The target is a FeoA family protein from Eubacteriales.

Target sequence: MLILKTLTDIPVKNTATVEDLLFNGNLRERMLALGVTRGASIKVVRKGPKGNLTIYNIRGTKIALRSEESNLIIVSDN

Starting nanobody, numbered sequentially along the chain: EVQLVESGGGVVQPGGSLRLSCVASRIDFSLSWMAWYRQTPGNQRDWLATINNTGSTYYADSVKGRFTVSRDNAKNTVYLQMNSLRPEDTALYYCRDLYRDYWGQGTLVTVSS

Co-folded model of the target and the binder:
Amino acid sequence: MLILKTLTDIPVKNTATVEDLLFNGNLRERMLALGVTRGASIKVVRKGPKGNLTIYNIRGTKIALRSEESNLIIVSDN
Amino acid sequence: EVQLVESGGGVVQPGGSLRLSCVASRIDFSLSWMAWYRQTPGNQRDWLATINNTGSTYYADSVKGRFTVSRDNAKNTVYLQMNSLRPEDTALYYCRDLYRDYWGQGTLVTVSS
């Protein structure tokens, strides 16, 4: 059985698989366009310098997300 | 074989309140992440609120402060308390088990004078 977590729960250097997005409207479309789609593998690369951003690798592209966004991306551990 | 049954919908005036219930059967409810969605004709379902297996809650901005999701694991039930209802809250409301992607049949809420 897969255990669900938020993306913010995944430690630096670890990967997770996207299971769901708790977004509506334009923000949902933006996340989908960034490649945050069900089944996508996300690696947590590092914390940003201000501490409110985390750098992720999604489908080979690095993106920065705030904790407010990462808390709404539901994932499972690999 | 999993069943989710929503209830509690009805007609209320603007500013009113309703409490929706969703009873789940044949799932491991204590481990589930449960969510509420709503849908108006011709549109996709909108996510409203989620409650995880440990009781943490998440809300869409459109309902934050007005809606409260809660759960009673002994009754295999998730609730949506809806306060300060507006005409734009008129919709068919669904509950969902996020992991297995099961949905209920929906309960209709109409906010109208």

All structures and effects on binding described here come from prediction, not from laboratory tests.

If we introduce L98W/Y99V in the first trial, what we see is much looser predicted binding. In the binder's CDR3, Leu98 grazes the target's Leu4, Asp20 and Leu22, while Tyr99 rests on its Leu2 and Leu4. With one enlarged and the other shortened, no reliable pose emerges, and the two effects cannot be separated.

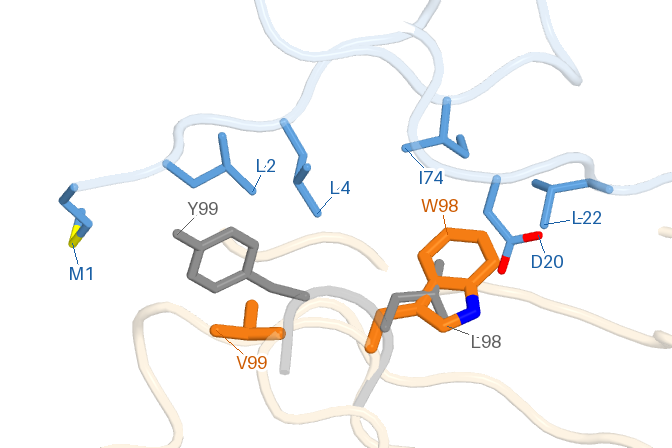
L98W/Y99V near target Leu2, Leu4, Asp20 and Leu22, with old side chains gray, new ones orange and target residues blue. Here and below, any dashes link polar atoms that lie close in one sampled model; the text counts only contacts that most of the models share.

The predicted interface after Y99D is plausibly more stable, and this variant becomes the running best. Aspartate only brushes the target's Leu2 and Leu4, where tyrosine packed. Reduced contact does not explain the gain, but the aromatic ring appears dispensable.

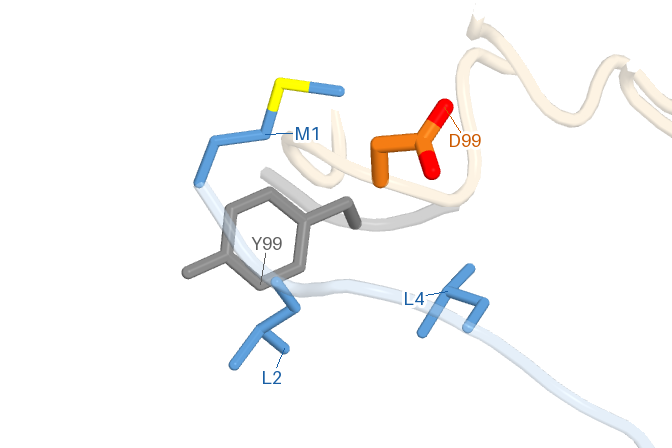
Y99D beside target Met1, Leu2 and Leu4.

W33V probably impairs binding severely. In the running best, Trp33 of CDR1 lies across the target's Leu4, Lys5, Thr6 and Ile74. Valine is also hydrophobic but cannot span as much surface as an indole, and the variant has no convincing pose. Tryptophan's breadth is likely to matter here.

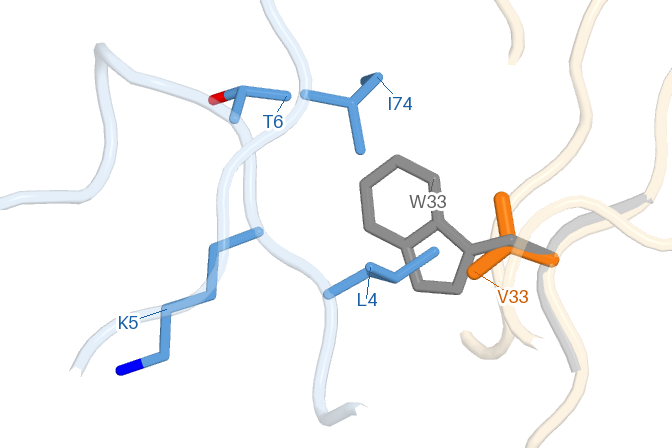
W33V laid onto the earlier design's pose, with target Leu4, Lys5, Thr6 and Ile74.

In terms of predicted binding, W33M/Y58L leaves the binder on par with the running best, which is retained. The pose, however, is different. Met33 keeps only the target's Leu4, and CDR2 position 58 exchanges tyrosine's contacts with Thr6 and Leu72 for leucine's with Leu4 and Lys5. The tie therefore does not show that methionine can replace tryptophan in the original arrangement.

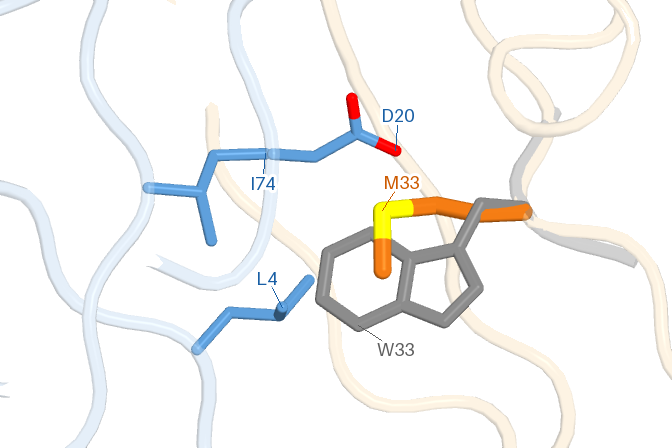
W33M, with the old binder laid onto the new pose, near target Leu4, Asp20 and Ile74.

With R26L/W33L, we see far looser binding in the prediction. Arg26 of CDR1 has only a glancing contact with the target's Met1, whereas Trp33 covers a broad patch. The variant finds no dependable pose. Losing the indole is the likelier cause, although R26L is not tested alone.

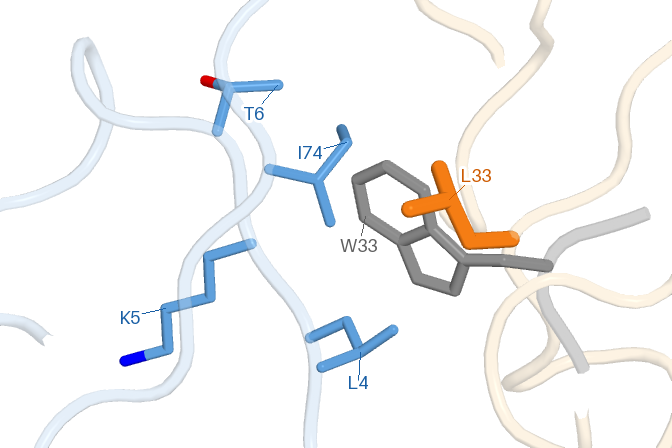
W33L against target Leu4, Lys5, Thr6 and Ile74.

After L31R/D99R, the modelled interface is plausibly more stable, and both mutations are carried forward. Arg31 in CDR1 packs on the target's Met1 as leucine did, since arginine has a long aliphatic stem beneath its charge. Arg99 donates a hydrogen bond to the backbone of target Leu2, which aspartate hardly reached. That bond may help, but neither mutation can take sole credit.

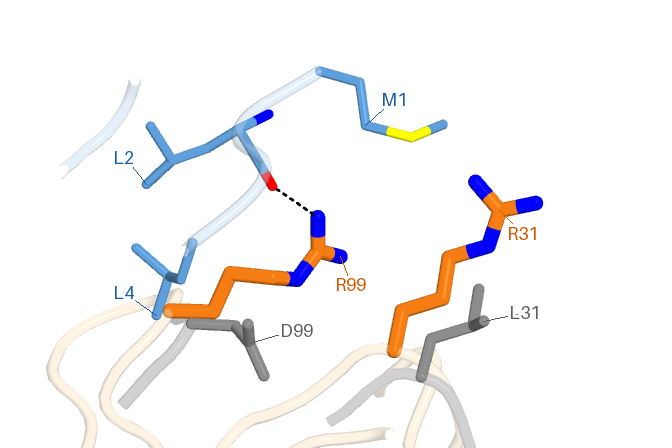
L31R/D99R beside target Met1, Leu2 and Leu4.

R31M/W33T probably impairs binding greatly. Methionine could in principle replace the binder's Arg31 against target Met1, but small, polar threonine is a poor substitute for Trp33 on the nonpolar Leu4 and Ile74. No trustworthy pose remains, as with valine at position 33.

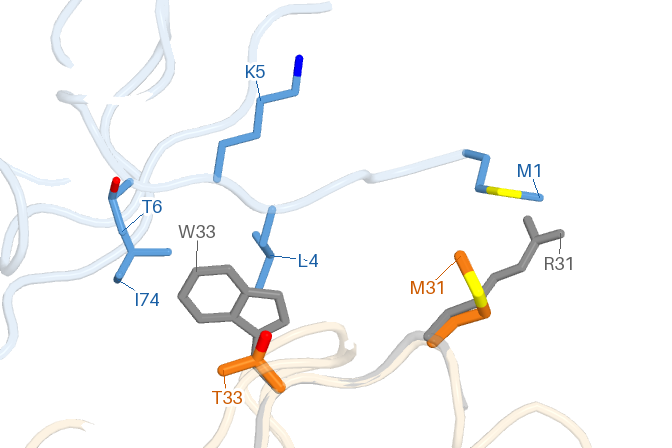
R31M/W33T laid onto the earlier design's pose, with target Met1, Leu4, Lys5, Thr6 and Ile74.

W33F/Y58H presumably makes the binder far inferior to the running best in predicted binding. Both positions stay aromatic, yet the complex has no well-defined pose. Phenylalanine offers less surface to the target's Leu4 and Ile74, and histidine is smaller and more polar than the tyrosine on Thr6 and Leu72. Either could be responsible.

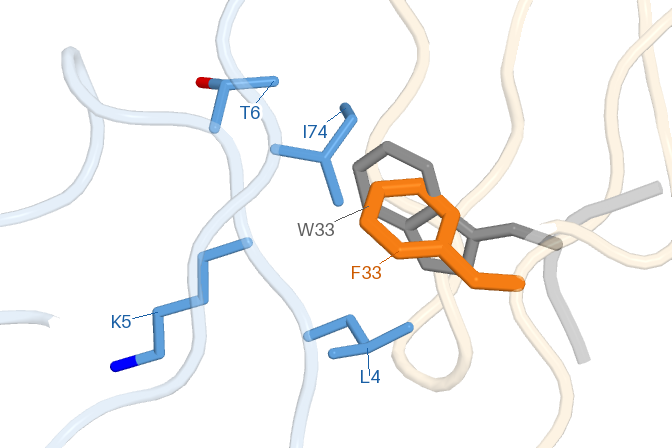
W33F with target Leu4, Lys5, Thr6 and Ile74.

If we introduce W33L/L98V, we can expect much looser binding. Leu33 holds the target's Leu4 and Ile74 but gives up Lys5 and Thr6, while Val98 settles against Asp20 and Leu22.

The pose shifts. In the binder's framework, Tyr37 hydrogen-bonds to the backbone of target Leu22, Arg45 takes over from Trp47 in a backbone hydrogen bond with Asn24, and Trp47 meets Leu72. In CDR2, Thr50 leaves Leu22 and Tyr58 leaves Leu72. The new contacts apparently fail to repay those lost.

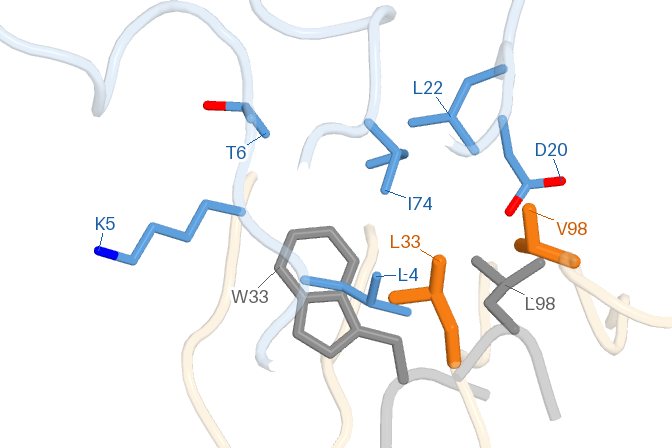
W33L/L98V among target Leu4, Lys5, Thr6, Asp20, Leu22 and Ile74.

The computed interface after R31H/R96Q is plausibly much less stable. Arg96 in CDR3 forms a salt bridge with the target's Asp20, despite lying near the like-charged Arg38. Neutral glutamine scarcely reaches Asp20, and His31 has no lasting hold on target Met1. The binder also loses Trp33's contact with Thr6 and a second salt bridge, from its CDR3 Asp101 to Arg38. Both mutations may contribute.

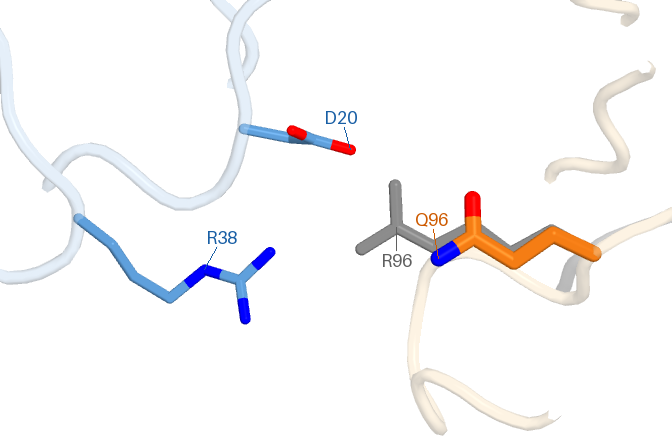
R96Q near target Asp20 and Arg38.

L98S probably impairs binding substantially. Serine gains a hydrogen bond to the target's Asp20, where leucine only skimmed Leu4, Asp20 and Leu22. Elsewhere, the binder loses Tyr58's packing on Leu72, Arg99's bond to the Leu2 backbone and Asp101's salt bridge with Arg38. Leucine may fit this space in a way that positions its neighbors, a role its light contacts would conceal.

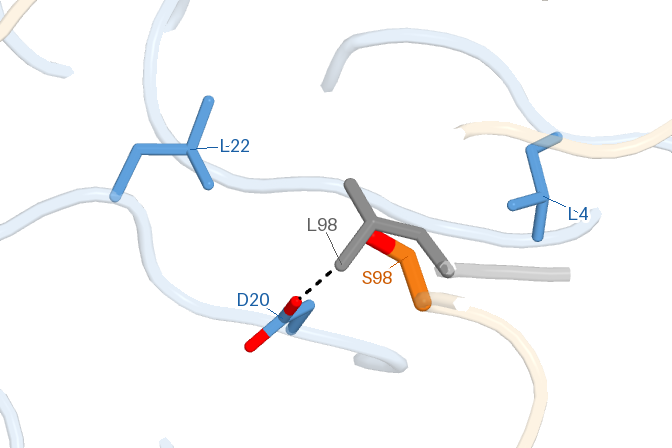
L98S with target Leu4, Asp20 and Leu22.

In terms of predicted binding, Y58W makes the binder far inferior to the running best. The larger ring keeps the target's Thr6, trades Leu72 for Leu22 and hydrogen-bonds to the Asn71 backbone. The binder's Tyr37 and Leu98 gain contacts with Asp20, and Asp101 packs on Arg38, but Trp33 loses Thr6. The indole may crowd the original fit, and added contacts do not guarantee a better interface.

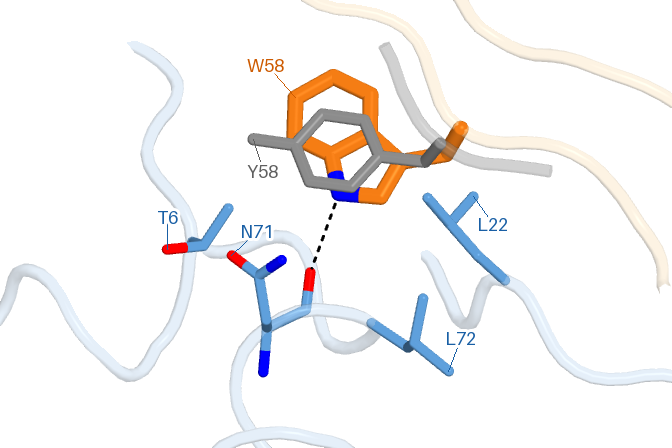
Y58W among target Thr6, Leu22, Asn71 and Leu72.

Introducing R31F/W33V gives much looser predicted binding. Phenylalanine might suit the target's nonpolar Met1, on which Arg31 rests, but no credible pose forms. W33V alone already had this effect, so the trial says only that Phe31 does not rescue it.

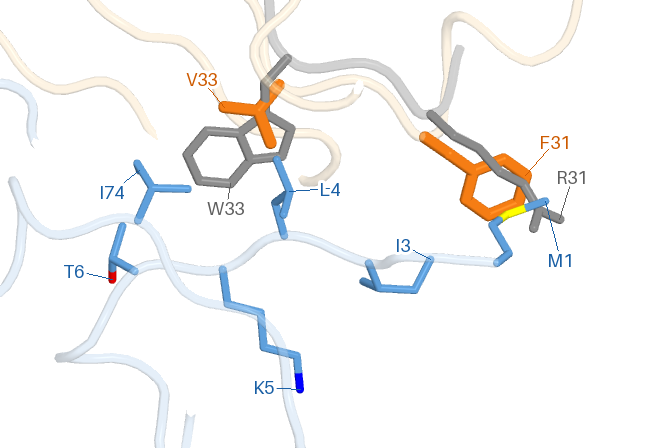
R31F/W33V near target Met1, Leu4, Lys5, Thr6 and Ile74.

The modelled interface after D101S is plausibly less stable. Short, neutral serine merely grazes the target's Arg38, so the salt bridge disappears, along with the bond from binder Arg99 to the Leu2 backbone. This single mutation suggests that a negative charge opposite Arg38 is useful.

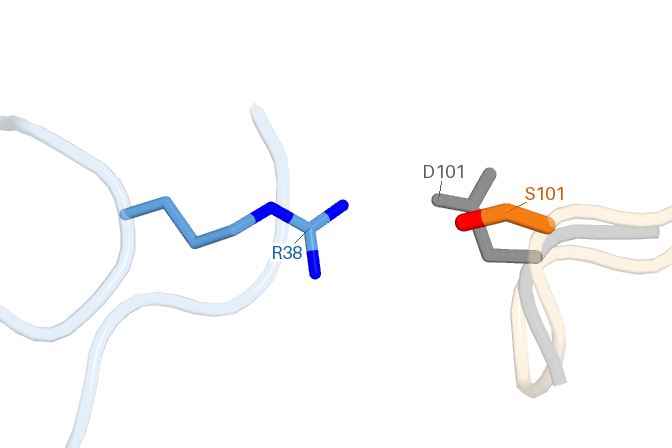
D101S opposite target Arg38.

Y58D/R99S probably impairs binding sharply, and no pose can be assigned with confidence. Aspartate puts a charge where a ring covered the target's Thr6 and Leu72, and serine lacks the reach with which arginine met the Leu2 backbone. Since a short residue was tolerated at position 99 earlier, suspicion falls more on Y58D.

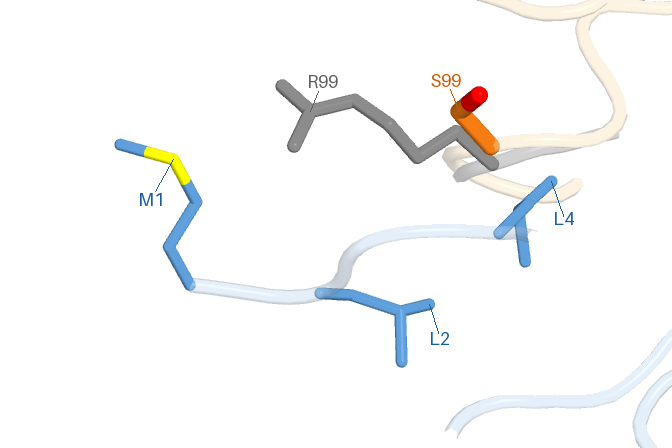
R99S laid onto the earlier design's pose, with target Met1, Leu2 and Leu4.

R96D presumably leaves the binder far inferior to the running best in predicted binding. Reversing the charge might seem to suit the target's Arg38, but it removes the salt bridge with Asp20, and the short aspartate makes no steady contact with either. Pairing with Asp20 appears to outweigh any repulsion from Arg38.

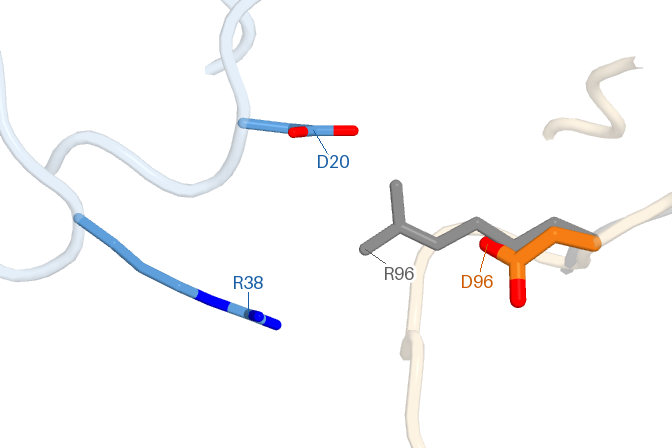
R96D near target Asp20 and Arg38.

If we introduce Y58F/R100I, what we see is tighter predicted binding, and this becomes the running best. Phe58 packs on the target's Thr6 and Leu72 just as tyrosine did, so the hydroxyl seems unnecessary. Position 100 in CDR3 makes no persistent target contact before or after, and binder Arg99 loses its bond to the Leu2 backbone. The contacts do not explain the gain or show which mutation supplies it.

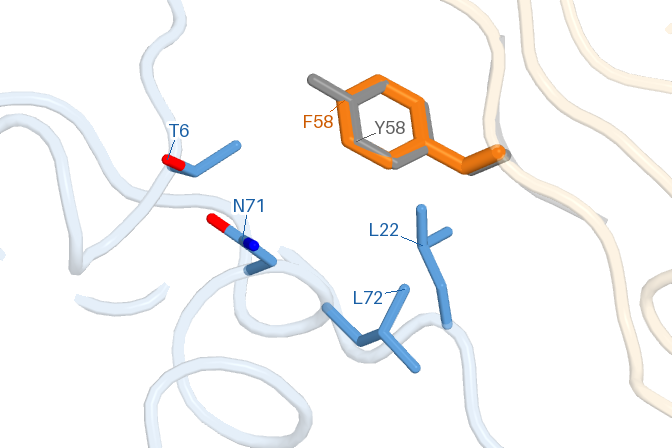
Y58F with target Thr6, Leu22, Asn71 and Leu72.

The predicted interface after R31Y/R96K is plausibly less stable. Tyr31 still packs on the target's Met1, but Lys96, though positive, does not keep the salt bridge with Asp20. The binder's Tyr37 hydrogen-bonds to Asp20 instead, and its Asp101 parts from Arg38. Arginine's longer reach and forked tip may be needed at position 96, although R31Y could share the blame.

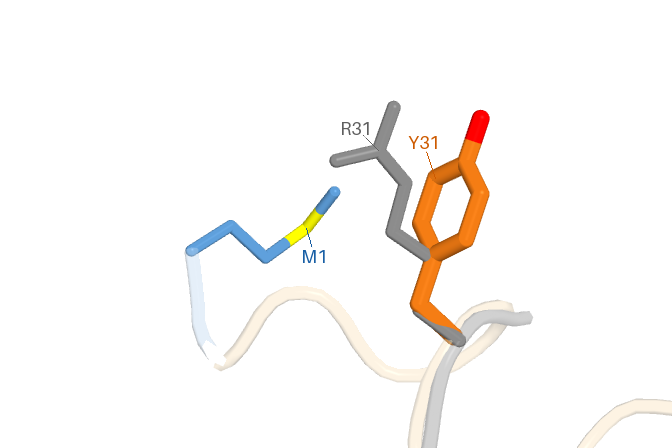
R31Y beside target Met1.

The best design overall carries L31R/Y58F/Y99R/R100I. It is predicted to bind far better than the starting nanobody, with a confidently modelled interface.

Final sequence: EVQLVESGGGVVQPGGSLRLSCVASRIDFSRSWMAWYRQTPGNQRDWLATINNTGSTFYADSVKGRFTVSRDNAKNTVYLQMNSLRPEDTALYYCRDLRIDYWGQGTLVTVSS

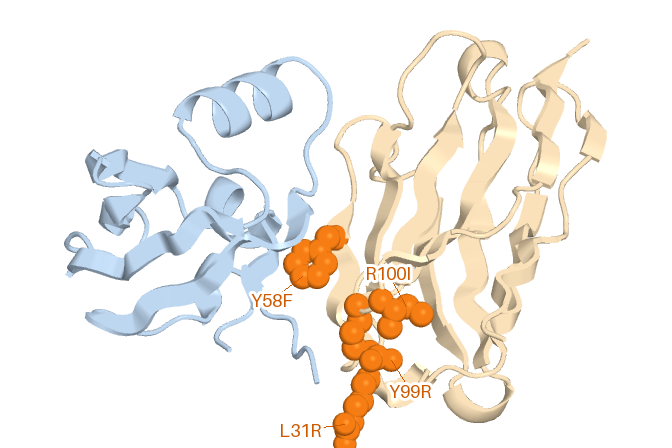
The whole final complex, with the target pale blue, the binder pale orange and side chains that differ from the start as orange spheres.

For this target, the predictions favor two aromatic contacts on the binder. Position 33 is best as tryptophan, spread across the target's Leu4, Lys5, Thr6 and Ile74. Position 58 suits phenylalanine or tyrosine on Thr6 and Leu72. They also favor two salt bridges, from binder Arg96 to target Asp20 and from binder Asp101 to target Arg38, with leucine kept at position 98.

Around these, the binder's Trp47 and Thr50 pack on target Leu22, while Trp47's backbone and Asp46 meet Asn24, although none of these binder residues was mutated. Positions 31 and 99 seem more tolerant. Arginine serves at both in the final model, lying against the target's Met1 and its Leu2 and Leu4, respectively.

The predictions argue against shrinking Trp33, since the only such variant to hold level adopts another pose. They also disfavor tryptophan at 58, serine at 98, and removing or reversing the charges at 96 and 101. A new hydrogen bond is a poor trade when it comes at the cost of established packing or salt bridges.